# Minibinder mutations at the surface of a haloacid dehalogenase

The target is (S)-2-haloacid dehalogenase 4A from Thermaceae.

Target sequence: MKRAVLFDVGDTLILGHPKFWLWPLLHERGIAGKADTSRLMEAVMAAYRVYNERHMQATTVETALPVWADFHLTLLSGIGLGEHAEEIVGFLRDNWQNPKVWPLTPGAKEVLGELKGRGYKLGVVSNWDALLPGVLEATGLAPYFDFVAASALVGAAKPDPRIFRVVLEGLGVEPHQALHVGDSPDDLGGAAAAGVEAVLFDPYRRNPEALHELWGVLERLEA

Starting minibinder, 87 residues: MSNYEVLLELVRKMPPDDRRRFDELADELAEVEERGDSPENQARISDIKWEIVDLLLPYYIQYNREHGGVVQFGNLFDLVDRYRRER

Predicted structure:
Amino acid sequence: MKRAVLFDVGDTLILGHPKFWLWPLLHERGIAGKADTSRLMEAVMAAYRVYNERHMQATTVETALPVWADFHLTLLSGIGLGEHAEEIVGFLRDNWQNPKVWPLTPGAKEVLGELKGRGYKLGVVSNWDALLPGVLEATGLAPYFDFVAASALVGAAKPDPRIFRVVLEGLGVEPHQALHVGDSPDDLGGAAAAGVEAVLFDPYRRNPEALHELWGVLERLEA
Amino acid sequence: MSNYEVLLELVRKMPPDDRRRFDELADELAEVEERGDSPENQARISDIKWEIVDLLLPYYIQYNREHGGVVQFGNLFDLVDRYRRER
Repeated sequence: MKRAVLFDVGDTLILGHPKFWLWPLLHERGIAGKADTSRLMEAVMAAYRVYNERHMQATTVETALPVWADFHLTLLSGIGLGEHAEEIVGFLRDNWQNPKVWPLTPGAKEVLGELKGRGYKLGVVSNWDALLPGVLEATGLAPYFDFVAASALVGAAKPDPRIFRVVLEGLGVEPHQALHVGDSPDDLGGAAAAGVEAVLFDPYRRNPEALHELWGVLERLEA
Repeated sequence: MSNYEVLLELVRKMPPDDRRRFDELADELAEVEERGDSPENQARISDIKWEIVDLLLPYYIQYNREHGGVVQFGNLFDLVDRYRRER
């Protein structure tokens, strides 16, 4: 019997694809047309590499904001918008606590509220820097969670099972009593290594065997 | 795999609605590019290219993750035009 549900944040509760927050900003400022879109996919991958390599060292707000600044600088420079980078990076840095910067996956608050109403303990297991608690507050997600593990704050990142064990201990549940919801192989691998059942979530509908809507978590728990 | 074969793989994984939208965008891009260099046409071309990239991006990310590398499309929109012509 499940007593807890664990959630990844990126591309599970918060849409991490730049089209949801960065592209509208570039269009609003009239600079999207100057971008070299033939390089866009490579630039996004390079930016995520910067983030992934550095996020574990970003254990405070002061150390995390420069990592995000470098993420955006890398992306913008990669598409020929380097001359505009200071303005855009500065805006995002000054507004990192604005919920518009962190668009929620459809249904996120509703499903979390329903799970809480059914008595489930809720936890976060995320490969994220020290901004994560503030991001959860800014988006209104924080009140739903009984325990939050950001990898930079815990000192372990998925697929390392330690991050799952920290959350399980914080929630006071055994591994078999938890269901983990995440979007990546690191979620599946880390959960399995910790004895936690995982379900794959794919908000972009790429994998037909994944859940594509968060309401599907409730159906998975009832099966 | 050639870059064209990679593009075909990305498109193959799209659900029918995404595939239909991709095909529409590829057709429109070719049409607007034939109209000439007016500022209005250049703005339309830019918007179409952004939407094509947005549509491909989730599949591109997954492909690279699964194959342990980063595919570099040198002439993405030439490949999109080839796909349009050959489908």

The target site is mostly helical and includes Trp23, Leu40, Met41, Val44 and Met45, with loops contributing His17, Tyr204 and Arg206. All structures and binding effects here are computed, not measured.

Each mutant is compared with the parent sequence, the best design up to that point. Mutations are carried forward only where stated.

## Leu57Tyr

Binder Leu57, in helix 3, packs against target His17, Met41 and Val44. How would Leu57Tyr change the interaction?

Result: It is predicted to weaken it. Tyrosine keeps Met41 and Val44 but loses His17, while binder Trp50 gains target Pro18 and Lys19. The larger ring may shift how the helix sits.

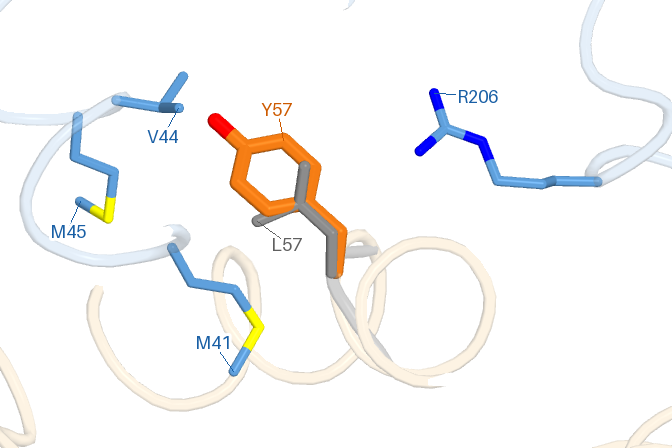
Leu57Tyr near target Met41, Val44, Met45 and Arg206, with the old binder laid onto the new pose (old side chain gray, new orange, target residues blue). The close-ups each come from a single predicted structure, whose polar contacts are dashed; only those that persist from model to model count as bonds in the text.

## Leu76Glu

Binder Leu76, in helix 4, rests on target Met41. Is binding preserved in the Leu76Glu mutant?

Result: No, predicted binding is greatly reduced. The binder cannot be placed reliably. A likely reason is the cost of removing water from a charged group to set it against nonpolar methionine.

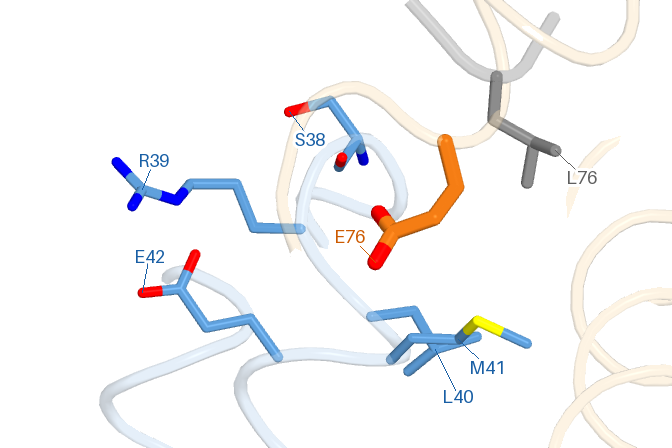
Leu76Glu beside target residues Ser38 through Glu42.

## Leu57Lys

Binder Leu57 offers a branched, nonpolar surface to target His17, Met41 and Val44. What does Leu57Lys do to affinity?

Result: It sharply lowers predicted affinity, and no dependable bound arrangement emerges. Taken with the tyrosine mutant, this suggests that the position suits a compact hydrophobic residue and tolerates charge less than bulk.

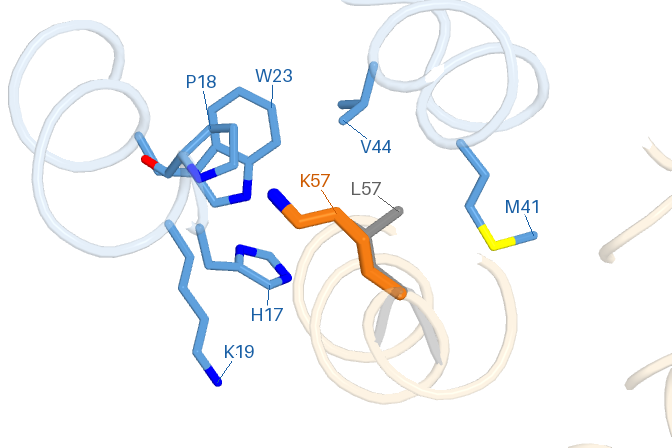
Leu57Lys laid onto the earlier design's pose, near target His17, Trp23, Met41 and Val44.

## Arg65Lys

Binder Arg65, in helix 3, has no lasting contact with the target. How would Arg65Lys change the interaction?

Result: It likely wouldn't change it, according to the prediction. Lysine only grazes target Ser184. Exchanging one positive side chain for another probably matters little at the rim of the interface.

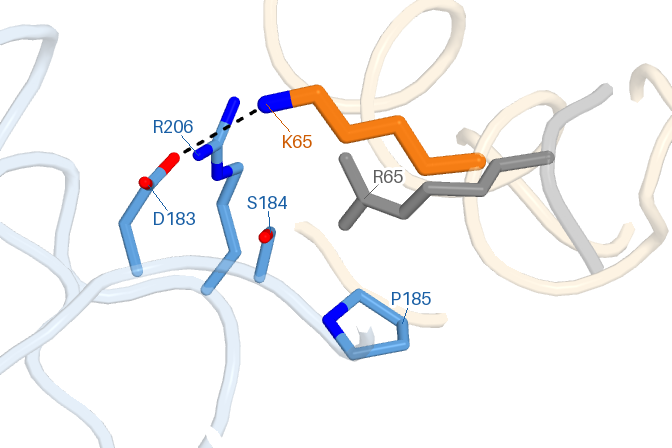
Arg65Lys near target Asp183, Ser184, Pro185 and Arg206.

## Phe77Leu

Binder Phe77, in helix 4, lies against target Thr37 and Ser38. Is binding preserved with Phe77Leu?

Result: No, it is predicted to fall steeply. There is no trustworthy pose to inspect. Since leucine is also hydrophobic, the reach or flat face of the ring may be what matters.

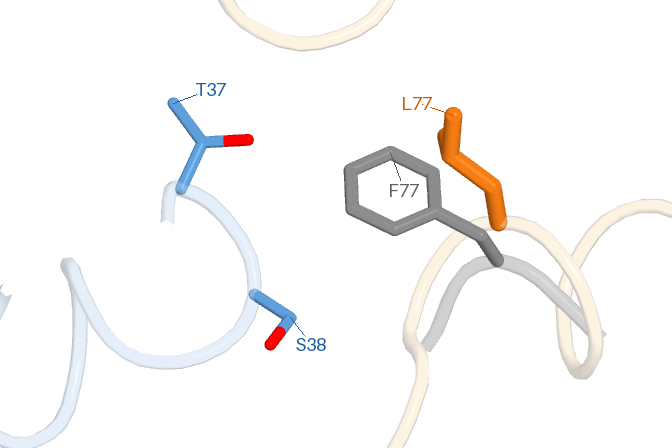
Phe77Leu beside target Thr37 and Ser38.

## Tyr60Leu

Binder Tyr60, in helix 3, spans target Met41 and Met45. What does Tyr60Leu do to affinity?

Result: It greatly lowers computed affinity, leaving the binder's placement uncertain. Aromatic rings pair well with methionine sulfur, an interaction that the shorter leucine probably cannot replace.

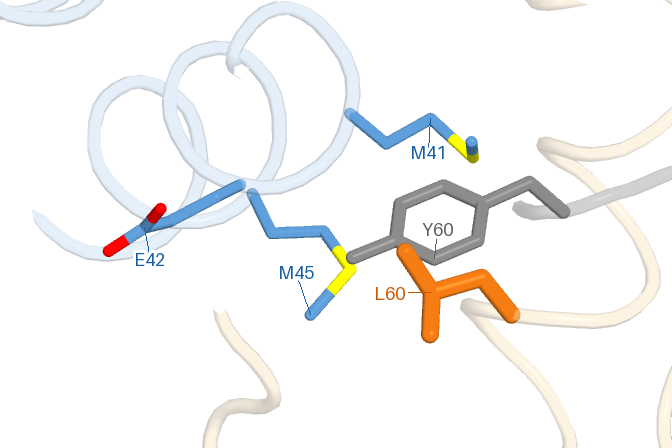
Tyr60Leu with target Met41, Glu42 and Met45.

## Asp18Glu + Pro58Glu

Binder Asp18, in helix 2, has no consistent target partner, while Pro58, in helix 3, touches target Arg206. How would Asp18Glu + Pro58Glu change the interaction?

Result: It is predicted to strengthen it greatly, and both mutations enter the parent sequence. Glu18 forms a salt bridge with target Arg206, and Glu58 lies against target Tyr204. The extra carbon at position 18 may bring the charge within reach, and removing proline may steady the helix. This mutant alone cannot divide the credit.

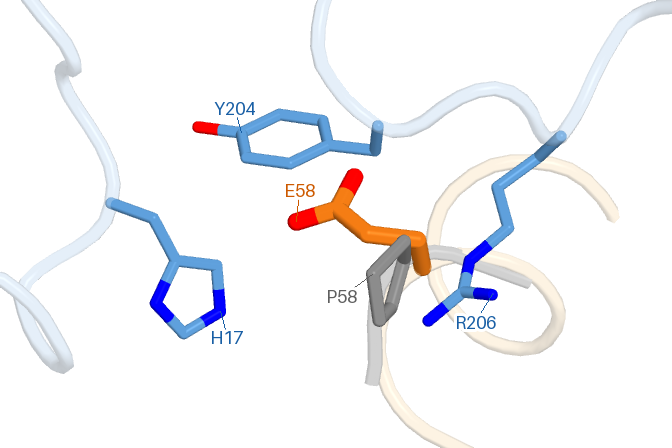
Pro58Glu with target His17, Tyr204 and Arg206.

## Leu56Thr + Tyr60Thr

In binder helix 3, Leu56 contacts target Met41, and Tyr60 contacts both Met41 and Met45. Is binding preserved with Leu56Thr + Tyr60Thr?

Result: No, modelled binding is far weaker, with no reliable pose. Small, polar threonines probably cover the methionines poorly, and they are less favorable in helices. Either mutation or both could be responsible.

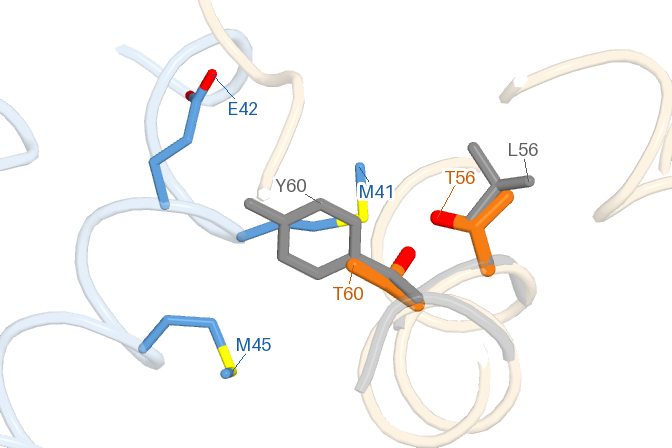
Leu56Thr + Tyr60Thr laid onto the earlier design's pose, beside target Met41, Glu42 and Met45.

## Tyr59Asn

Binder Tyr59, in helix 3, leans on target Arg206. What does Tyr59Asn do to affinity?

Result: It raises predicted affinity and joins the parent sequence. Asparagine still packs against Arg206 and adds a hydrogen bond to it, which plausibly explains the gain. Binder Pro15 also meets that arginine, and binder Val53 reaches target Met41, although binder Glu58 now lies near the like charge of target Asp11.

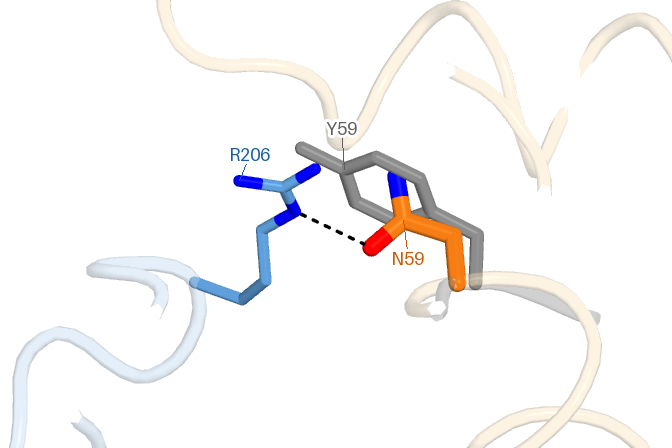
Tyr59Asn beside target Arg206.

## Glu18Gln + Val70Tyr

Binder Glu18 makes the salt bridge to target Arg206, and Val70, in a binder loop, touches target Met45. How would Glu18Gln + Val70Tyr change the interaction?

Result: It is expected to weaken it severely. Tyr70 contacts target Glu42 and Met45, but Gln18 loses the salt bridge and merely brushes target Tyr204. Binder Asn59 also loses its hold on Arg206. Disruption around this arginine is a plausible cause, though the tyrosine may contribute.

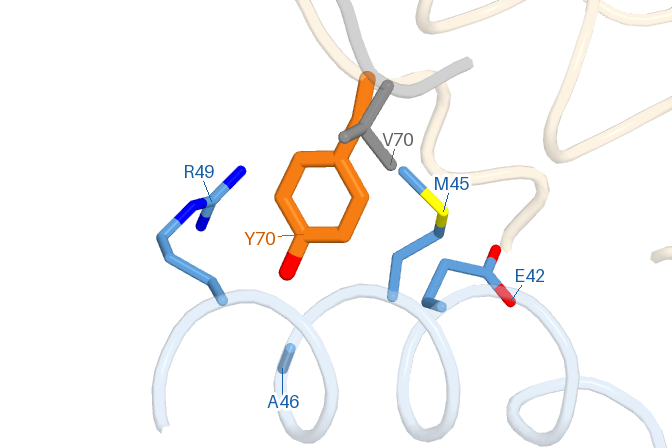
Val70Tyr with target Glu42, Met45, Ala46 and Arg49.

## Ser46His + Phe73Tyr

Binder Ser46, in helix 3, skims target Ala32 and Gly33. Binder loop residue Phe73 rests on target Met41 and has a backbone hydrogen bond with Glu42. Is binding preserved with Ser46His + Phe73Tyr?

Result: No, predicted binding is reduced. Tyr73 keeps the same contacts, and His46 hydrogen-bonds to the target backbone at Gly33 and Ala35 while packing against Gly33 and Thr37. Binder Pro15 and Ile61 gain target Arg205 and Tyr48, respectively. However, binder Trp50 loses target Leu26 and its hydrogen bond to the Ala32 backbone. Disturbing the tryptophan may outweigh the gains, though neither mutation is tested alone.

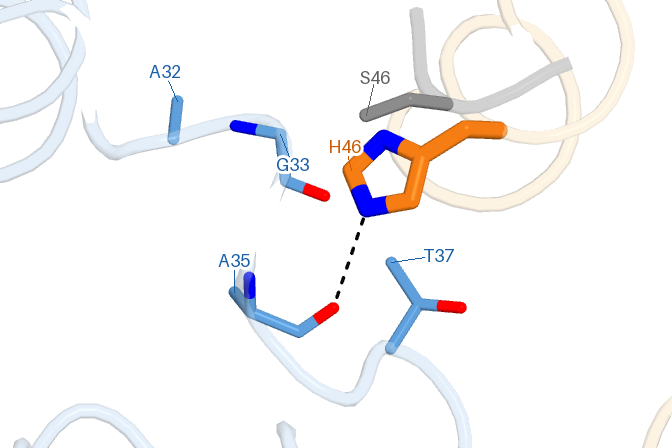
Ser46His with target Ala32, Gly33, Ala35 and Thr37.

## Asp54Ser

Binder Asp54, in helix 3, hydrogen-bonds to target Trp23. What does Asp54Ser do to affinity?

Result: It leaves computed affinity about the same, so the parent sequence keeps aspartate. Serine retains the Trp23 bond and adds a backbone hydrogen bond with target Lys19, while binder Ile61 gains target Tyr48. The negative charge appears dispensable here.

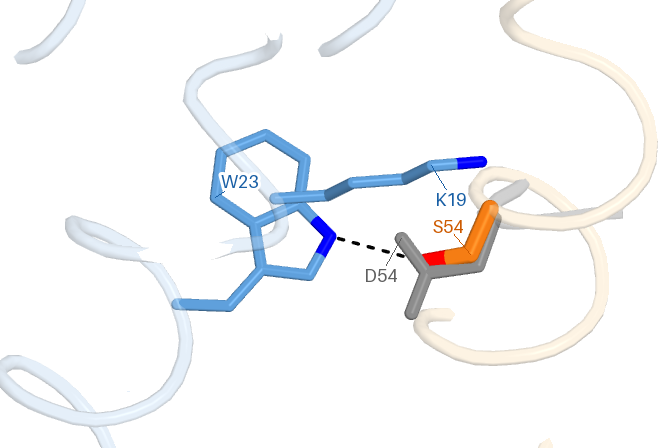
Asp54Ser beside target Lys19 and Trp23.

## Glu58Pro

Binder Glu58 packs against target His17 and Tyr204 and hydrogen-bonds to His17, but sits near the target's negative Asp11 and Asp202. How would the reversal Glu58Pro change the interaction?

Result: It is predicted to weaken it. Proline keeps both packing partners but loses the hydrogen bond, and it may strain the helix. This single mutation indicates that Glu58 helps in its own right, despite the nearby like charges.

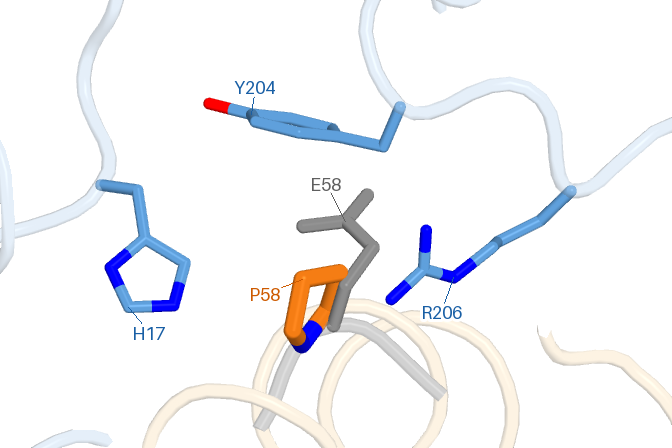
Glu58Pro with target His17, Tyr204 and Arg206.

## Asp54Phe

Binder Asp54 meets the target through its hydrogen bond to Trp23. Is binding preserved with Asp54Phe?

Result: Predicted binding is preserved and improved, and Phe54 enters the parent sequence. It packs against target His17, Pro18, Lys19, Trp23 and Leu40, with a backbone hydrogen bond to His17. Binder Leu57 and Leu76 gain target Pro18 and Ser38, respectively, while binder Asn59 stops packing against target Arg206. The ring probably fills space that aspartate and serine leave open, more than repaying the lost bond to Trp23.

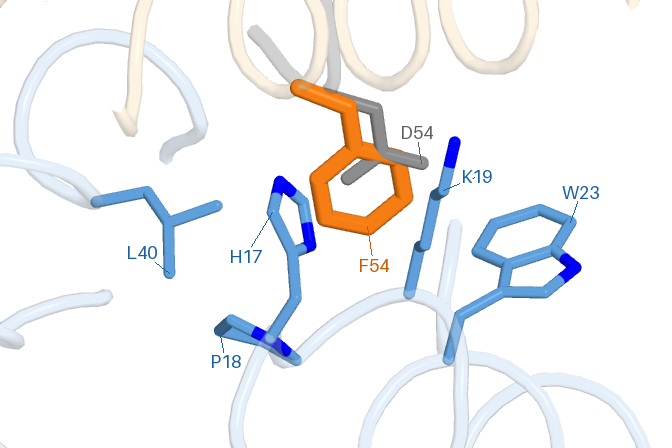
Asp54Phe among target His17, Pro18, Lys19, Trp23 and Leu40.

## Ser46Ala + Phe54Tyr

Binder Ser46 lightly touches target Ala32 and Gly33, while binder Phe54 nestles among target His17, Pro18, Lys19, Trp23 and Leu40. What does Ser46Ala + Phe54Tyr do to affinity?

Result: It lowers predicted affinity. Ala46 makes the same faint contacts. Tyr54 keeps His17 and Lys19 but trades its other partners for target Phe20, Tyr204 and a backbone hydrogen bond with Arg206. Binder Trp50 leaves target Ala32 and Ala35 for Pro18 and Leu22, and binder Lys49 gains target Thr37. The added hydroxyl may redirect the ring and unsettle its neighbors, although a role for Ala46 cannot be excluded.

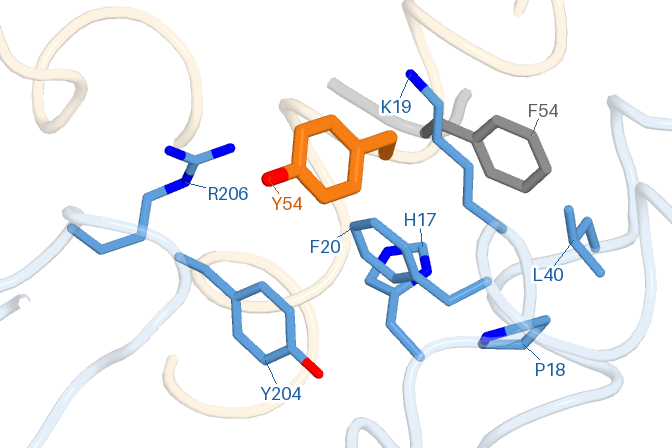
Phe54Tyr with target His17, Pro18, Lys19, Phe20, Leu40, Tyr204 and Arg206.

## Val70Asn

Binder Val70 reaches from its loop to target Met45. How would Val70Asn change the interaction?

Result: It is predicted to make little difference, and valine stays. Asparagine only brushes target Met45 and Arg49, suggesting that packing at this position contributes little.

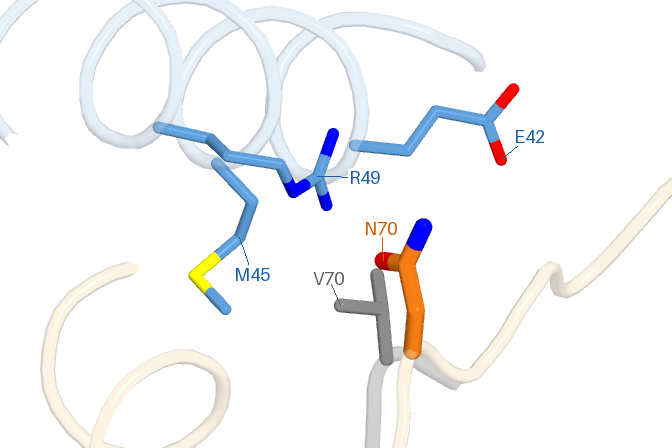
Val70Asn near target Glu42, Met45 and Arg49.

## Asp18Glu + Asp54Phe + Pro58Glu + Tyr59Asn

The best design overall carries these four mutations. Its interface is modelled with confidence, and its predicted binding is far better than that of the starting minibinder.

Final sequence: MSNYEVLLELVRKMPPDERRRFDELADELAEVEERGDSPENQARISDIKWEIVFLLLENYIQYNREHGGVVQFGNLFDLVDRYRRER

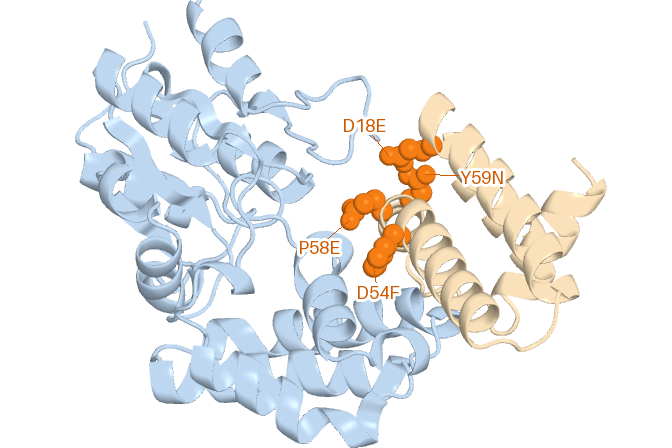
The final complex, with the target pale blue, the binder pale orange and side chains that differ from the start as orange spheres.

## What this target wants from a binder

The predictions favor a hydrophobic face built around binder helix 3. Compact Leu57, aromatic Tyr60 and nonpolar Leu76 gather around target Met41, while the binder's Phe77 ring covers target Thr37 and Ser38. Beside target Trp23, phenylalanine at binder position 54 is preferred to small polar residues. Binder Trp50 also packs broadly there, though it is never mutated.

At the target's loops, the predictions favor polar partners: binder Glu18 and Asn59 for target Arg206, and binder Glu58 for target His17 and Tyr204. The evidence for Glu18 comes only from paired mutations. Binder positions 65 and 70 tolerate lysine and asparagine, respectively.

The predictions argue against lysine or tyrosine at binder position 57, negative charge at 76, leucine in place of the rings at 60 and 77, and proline at 58. They also suggest caution with mutations that gain contacts while displacing Trp50.